Side-chain swaps in a nanobody against a START-like domain protein

The target is a START-like domain-containing protein from Bacteroidota, and the sequence shown may be a single domain of it.

Target sequence: MQTKEKYQLEVTVNASPQLLYQYISTPAGLASWYADDVRANEEIYTFVWNGVEEAAQILRKKLDDHIRFHWEDDNDASTYFEIKINVNDMTQEVSLIITDFALPNEIEEAKQLWELQINDLKAKIGAN

Starting nanobody, numbered sequentially along the chain: QLQLVESGGGLVQAGGSLRLSCTASGFGATTGWFRQGPGKEREFVASITALGGTTYYADSVKGRFTISRDNAKNTLYLQMNSLKSEDTAVYYCATTDEMIVEPLKVSDIDYWGKGTRVTVSS

Predicted structure:
């Protein structure tokens, strides 16, 4: 039985941390690029893709910095996905660092999907 | 800067109860209690989030301790019931600007109080 492994990717996004945080942390923001719809009840977000609902619990969040979720249907309580805003001290370049979990043979496909979704975010907010 | 002031510590017999208080000018997104027993490292006891009021407890205190807060008084409480000798420790109020809905770690904390001593005698 394979277990999920942690993976990470970083994508440059030419936008302010404050703007990015609105898009990665709010139901309306996430519904513009990540899911078809997002609803929230306290710390539980319900994401909708193609009419299918997936609930996740917020584990951690900090204004203008990051948000971390655990999928309620994932029996491995140690898994999560996290979107973190990073600002390079030297270049002032802004990026999103994604930390997520997937089966080893699915990691490359998962990274490609994240990159496509973040490209959609960049198009939505006018970030090249 | 945030100032956290604990009170309510003291000497109590095993099986007894105490209520600790922590007052502050303001709490962060997550606030809680840690304790440090003799010769031990500081360990998590209980936490509560500002939004939603979600609570977490260490297994060793679950069912015996209750964390709560009074936003009007900027006060955090820890009600400790059925006290045991192993509960003897210095109890610290702690807060962080990060919302955390899982047990807290020492590394998560931005501000610490000075602590209040609890001694449980047999």
């Amino acid at each position: 039985m394979q277990t999920k492994e942690k993976y990470q990717l970083e994508v440059t996004v030419n936008a302010s941390p404050q703007l990015l945080y609105q898009y990665i942390s709010t139901p309306a923001g996430l519904a513009s690029w990540y899911a078809d719809d997002v609803r929230a009840n306290e710390e539980i977000y319900t994401f909708v893709w193609n009419g299918v609902e997936e609930a996740a619990q917020i584990l951690r969040k900090k204004l203008d910095d990051h948000i971390r979720f655990h999928w309620e249907d994932d029996n491995d309580a140690s898994t999560y996905f996290e979107i973190k805003i990073n600002v390079n001290d030297m270049t002032q370049e802004v990026s999103l660092i994604i930390t997520d979990f997937a089966l080893p043979n699915e990691i490359e496909e998962a990274k490609q999907l994240w990159e496509l979704q973040i490209n959609d975010l960049k198009a939505k907010i006018g970030a090249n | 800067q945030l100032q956290l002031v604990e009170s309510g510590g003291g000497l109590v017999q095993a099986g007894g109860s105490l209520r600790l208080s922590c007052t502050a000018s303001g709490f962060g997104a997550t606030t809680g209690w840690f304790r440090q027993g003799p010769g031990k490292e500081r360990e998590f006891v209980a936490s509560i989030t500002a939004l939603g009021g979600t609570t977490y407890y260490a297994d060793s205190v679950k069912g015996r301790f209750t964390i709560s807060r009074d936003n009007a008084k900027n006060t955090l409480y820890l009600q400790m019931n059925s006290l045991k000798s192993e509960d003897t420790a210095v109890y610290y109020c702690a807060t962080t600007d990060e919302m955390i809905v899982e047990p807290l770690k020492v590394s998560d904390i931005d501000y610490w109080g000075k602590g209040t001593r609890v001694t449980v005698s047999s």

Every structure and binding outcome here comes from computation, and none has been measured.

Our model estimates that the first variant, M99Y/E102Y, diminishes binding relative to its parent, the starting design. Both swaps lie in the binder's CDR3 loop. Y99 keeps methionine's packing and backbone hydrogen bond with target K61, but trades contact with target I58 for packing and a hydrogen bond with target E43. Y102 rests on target L59 and hydrogen-bonds to target R60, where glutamate made a salt bridge. Binder T54 also loses its bond to E43, and binder E98 its packing on R60. The new contacts apparently do not repay these losses, and the parent stays.

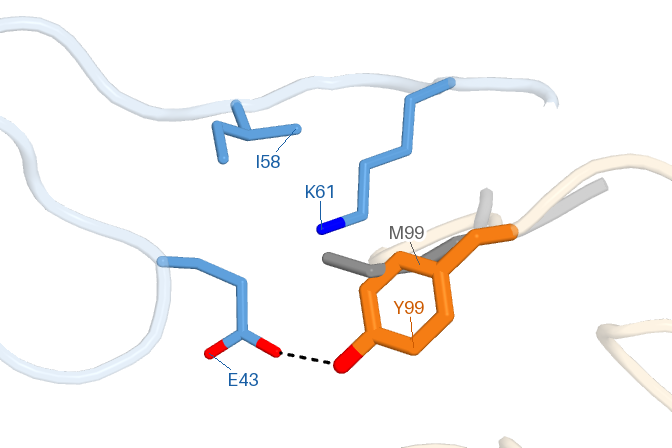
M99Y beside target E43, I58 and K61, with the old side chain gray, the new one orange and target residues blue. Here and below, any dashes link polar atoms that lie close in one sampled model; a bond that most other predictions lack is treated as absent in the text.

Under I100H/V101L, predicted binding is much worse. In the parent, binder I100 lies against target R60, while binder V101 packs against target L59 and pairs with its backbone. The variant cannot be placed reliably on the target, so there are no new contacts to explain the drop.

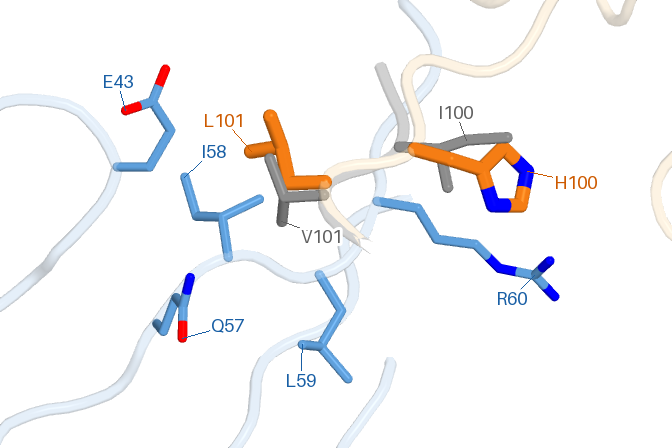
I100H/V101L with target E43, Q57, I58, L59 and R60.

In the calculations, M99I/D108Q appears to compromise binding severely. It replaces the methionine that sits against target I58 and K61, and removes the charge behind binder D108's salt bridge to target R60. No trustworthy binding arrangement emerges, and either swap could be responsible.

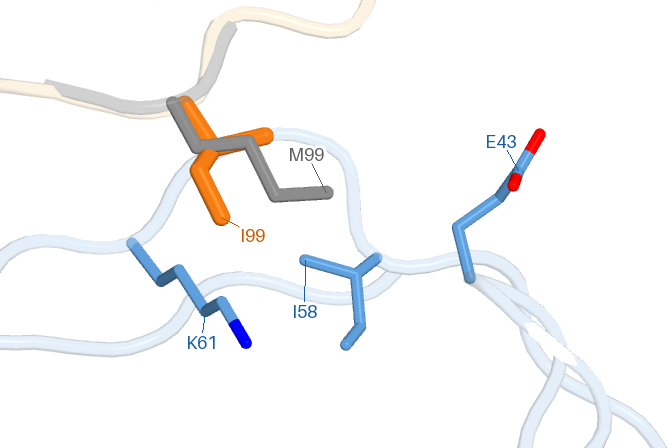
M99I laid onto the parent's pose, with target E43, I58 and K61.

The expected effect of I100Q/V101F on affinity is strongly detrimental. Binder Q100 still lies against target R60 and adds a hydrogen bond to it. F101 keeps valine's contacts with target L59, spreads onto target E43, I58 and K61, and makes a backbone hydrogen bond to target Q57, while binder T54 loses its bond to E43. These contacts do not explain so large a drop, a reminder that touching more of the target need not mean fitting it better.

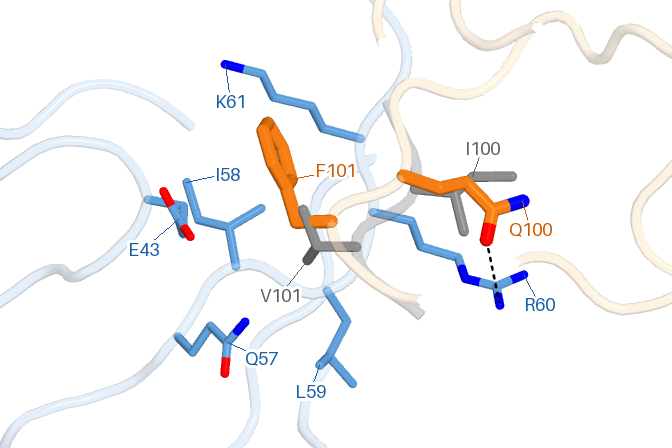
I100Q/V101F with target E43 and Q57 through K61.

The model estimates that M99Q/D108Q greatly diminishes binding. Binder Q99 holds on to target K61 but leaves target I58, and Q108 only grazes target R60. Binder L51 gains packing on target E42 and E43 without rescuing the variant. A neutral amide cannot match aspartate's attraction to arginine, so the missing salt bridge is a plausible cause, though position 99 changes too.

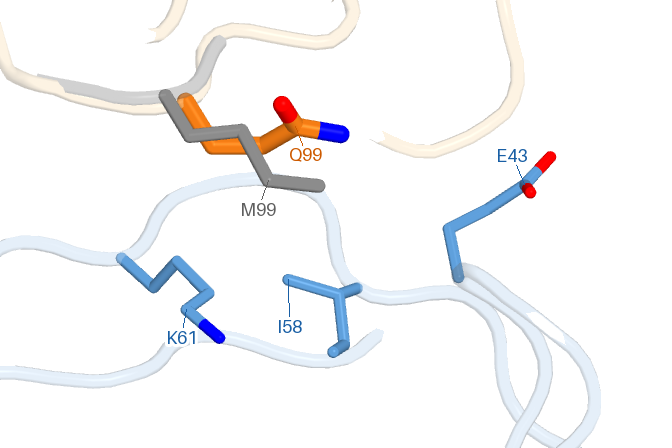
M99Q with target E43, I58 and K61.

With T54D/D108A, modelled binding is far worse, and the binder's position on the target is uncertain. In the parent, T54 of the CDR2 loop hydrogen-bonds to target E43. Aspartate there could bring two negative charges together, while alanine at 108 cannot form a salt bridge with target R60. Either might account for the loss.

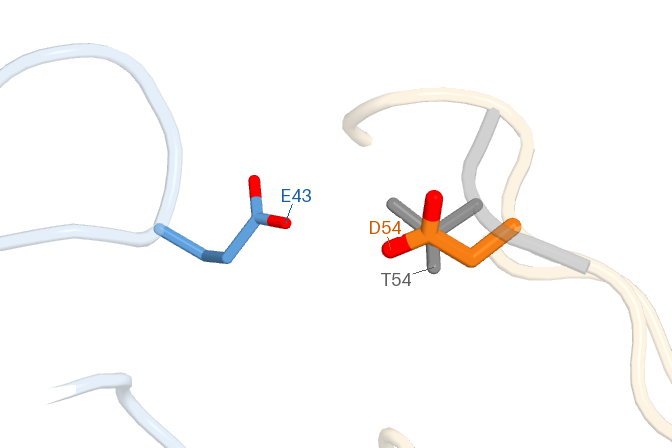
T54D with target E43.

By prediction, M99L/V101N appears to boost binding. Binder L99 gives up target I58 but retains the packing and backbone bond with target K61. N101 preserves valine's packing and backbone pairing with target L59, and adds hydrogen bonds to target E43 and the backbone of I58, as binder T54 lets go of E43. A compact amide may suit this spot because it can satisfy nearby polar groups that valine cannot, although its share of the gain cannot be separated from leucine's. Both swaps carry forward into the new parent.

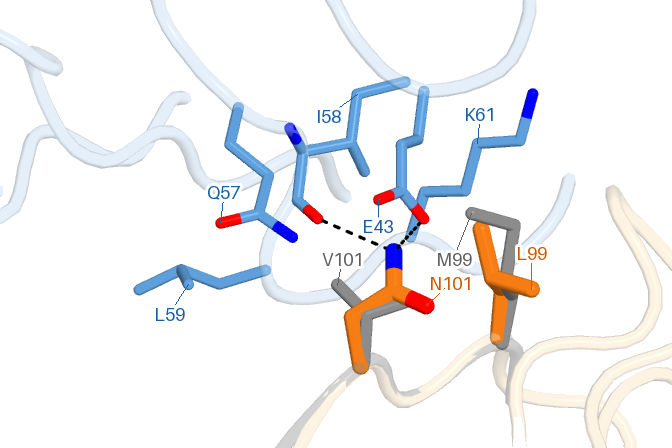
M99L/V101N with target E43, Q57, I58, L59 and K61.

The computed effect of L99I/D108G on affinity is highly detrimental. Binder I99 makes the same contacts with target K61 as leucine, and binder T54 regains its bond to target E43. G108, however, loses the salt bridge to target R60 and has no lasting contact. That loss is the likelier explanation, though glycine's flexibility or isoleucine's shape may contribute.

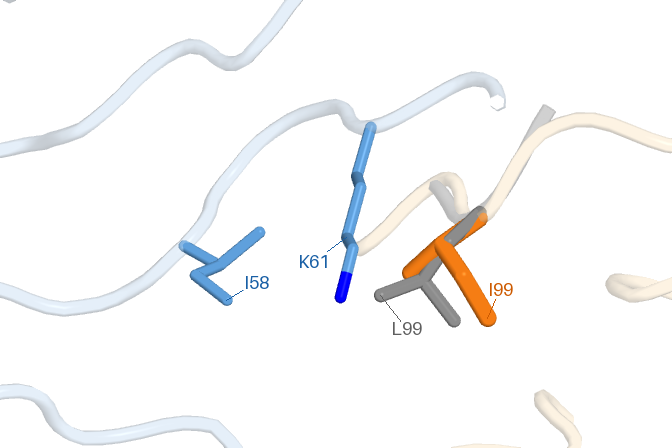
L99I with target I58 and K61.

Our model estimates that Y56F/L99P sharply diminishes binding, and it finds no dependable pose. In the parent, binder Y56 only brushes target Q57, whereas L99 pairs its backbone with target K61. Proline lacks a backbone amide hydrogen and restricts the chain's shape, so it may disrupt pairing with this target strand.

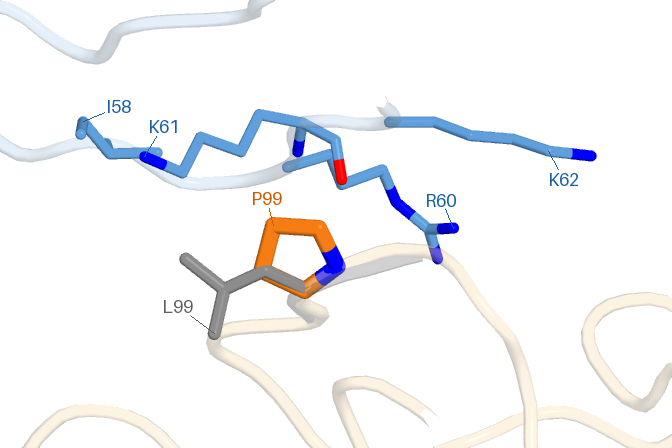
L99P laid onto the parent's pose, with target I58, R60, K61 and K62.

Under L51S/D97T, predicted binding is essentially unaffected. Binder S51 replaces leucine's packing on target E43 with a hydrogen bond. Binder D97 only skims target K61 and K62, and T97 skims K62 alone. This looks like an even exchange, though the swaps could also offset each other. The parent is retained.

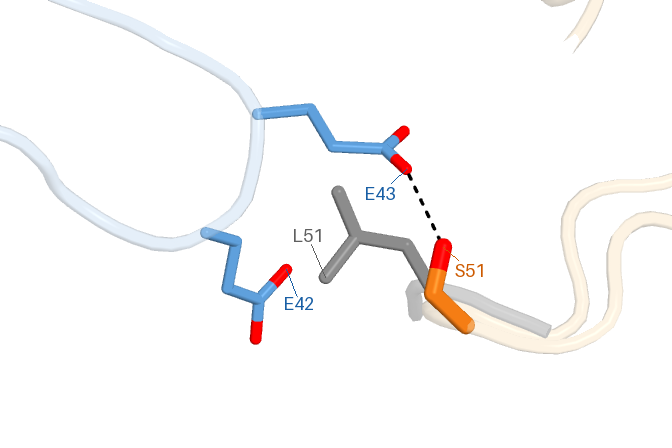
L51S with target E42 and E43.

In the model, L99V/N101V appears to compromise binding. Binder V99 keeps the contacts with target K61. V101 still pairs with the backbone of target L59, but its packing shifts to target E43, and asparagine's hydrogen bonds to E43 and the backbone of target I58 disappear. This fits a useful role for those bonds, although the shorter side chain at 99 may also matter.

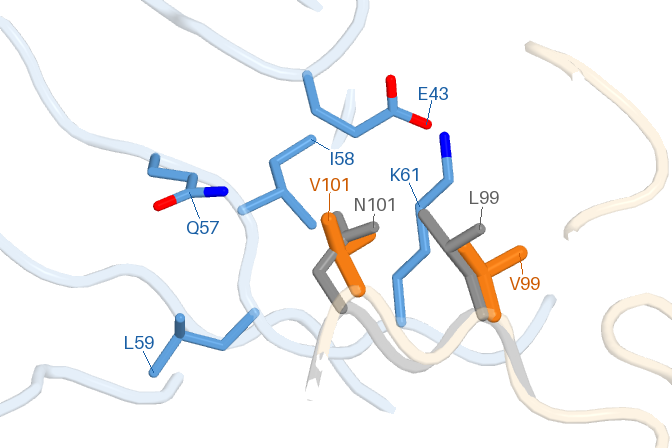
L99V/N101V with target E43, Q57, I58, L59 and K61.

The expected effect of L99Q/E102D on affinity is detrimental. Binder Q99 keeps its hold on target K61 and adds a hydrogen bond to target E43. D102 loses the salt bridge to target R60, and binder N101 no longer packs against target L59. Aspartate has glutamate's charge but is one carbon shorter, which suggests that reach matters at 102.

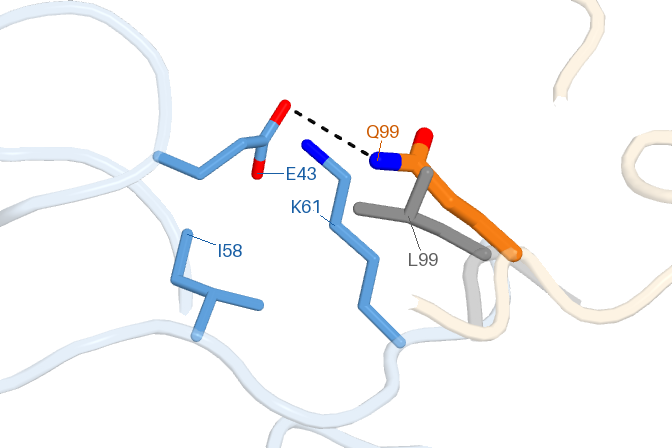
L99Q with target E43, I58 and K61.

The model estimates that G52L/T54S boosts binding. In the binder's CDR2, G52 hardly reaches target E42, whereas L52 packs against both E42 and E43 in a target loop. S54 gives up threonine's faint contact with E43. Glutamate has a nonpolar stem beneath its charged tip, and covering it with leucine may supply the gain, though neither swap is tested alone. This variant becomes the parent.

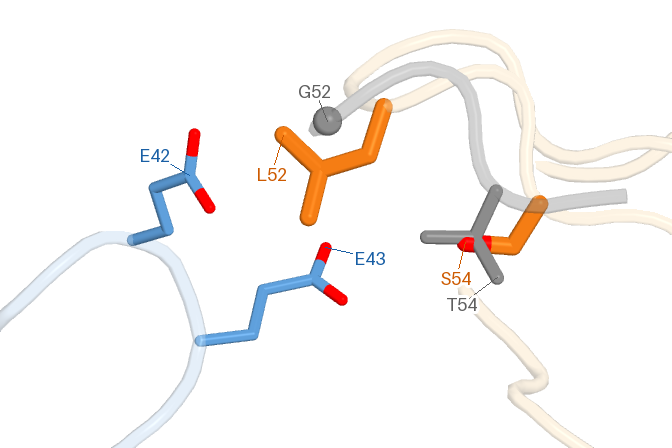
G52L/T54S with target E42 and E43.

Under T31S/L51S, predicted binding is better. Binder position 31, in CDR1, has no stable target contact before or after. L51 only grazes target E43 in this parent, and S51 hydrogen-bonds to it. In the earlier, neutral L51S/D97T variant, serine displaced a leucine that was packing on E43. With L52 now covering that surface, the hydrogen bond may come at less cost, but an indirect effect of T31S cannot be excluded. Both swaps join the parent.

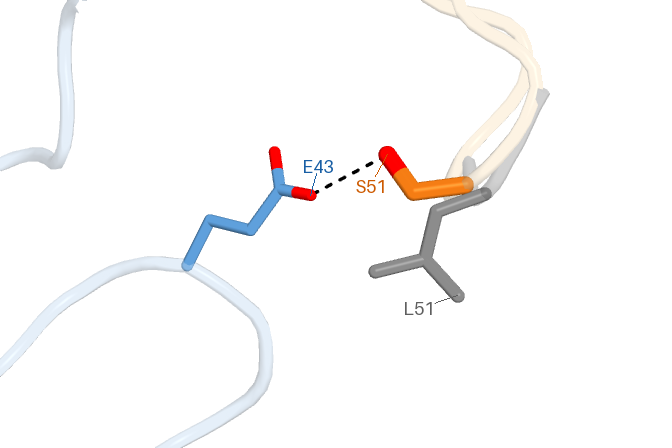
L51S with target E43.

In the calculations, P103E/D108Y appears to compromise binding badly. Binder position 103 makes no persistent target contact with either residue. Y108 packs against target R60 and hydrogen-bonds to it, but the salt bridges from binder positions 108 and 102 are both gone. The positive charge of binder K105 is no longer close to R60, yet that relief seems too small to offset the lost charge pairing. The parent stays.

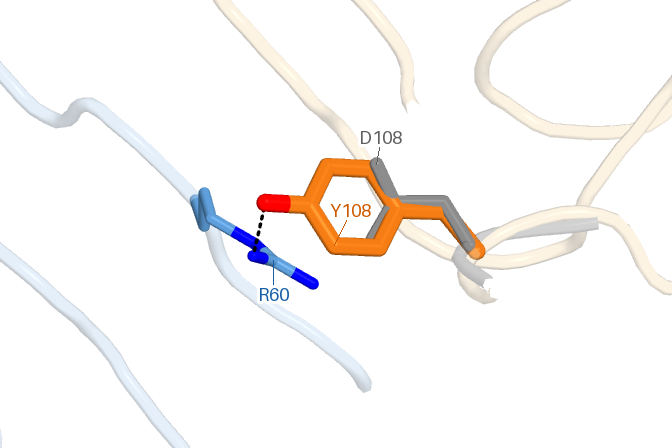
D108Y with target R60.

The best design overall is therefore the T31S/L51S variant, which differs from the start by T31S/L51S/G52L/T54S/M99L/V101N. It is predicted to bind far better than the starting nanobody, and its interface is modelled with confidence.

Final sequence: QLQLVESGGGLVQAGGSLRLSCTASGFGATSGWFRQGPGKEREFVASITASLGSTYYADSVKGRFTISRDNAKNTLYLQMNSLKSEDTAVYYCATTDELINEPLKVSDIDYWGKGTRVTVSS

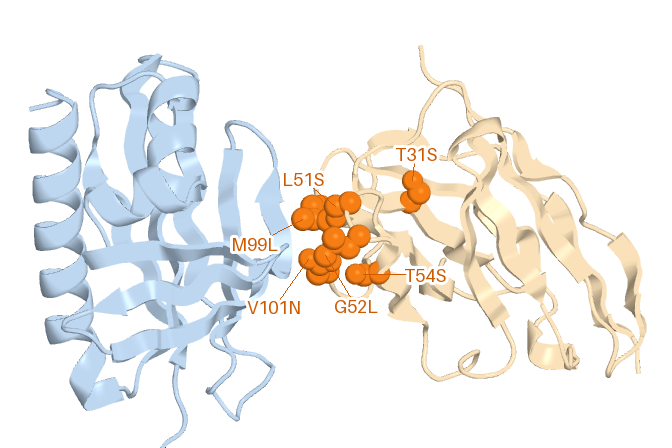
The whole final complex, with the target pale blue, the binder pale orange and side chains that differ from the start as orange spheres.

The predictions favor a binder whose CDR3 pairs with the backbone of target L59 and K61 and surrounds target R60 with acidic side chains. Binder E98, E102 and D108 form salt bridges to that arginine, and E98, which is never varied, also packs on target K62 and hydrogen-bonds to target H66. Every variant lacking D108 fares far worse, and those replacing E102 fare worse, even with aspartate. Swaps always come in pairs here, so these and the other preferences at single positions remain inferences.

Along the target strand, the favored binder combination is leucine at 99 against K61, isoleucine at 100 against R60, and a compact, polar asparagine at 101 that bonds to target E43 and the I58 backbone. Facing the target's E42 and E43 loop, the predictions favor a small hydrogen-bond donor at binder 51 beside a nonpolar side chain at 52, here serine and leucine. They argue against removing or shortening the acids around target R60, putting proline at 99, combining a polar residue at 100 with a larger hydrophobic one at 101, and, more tentatively, placing an acid at 54 next to target E43.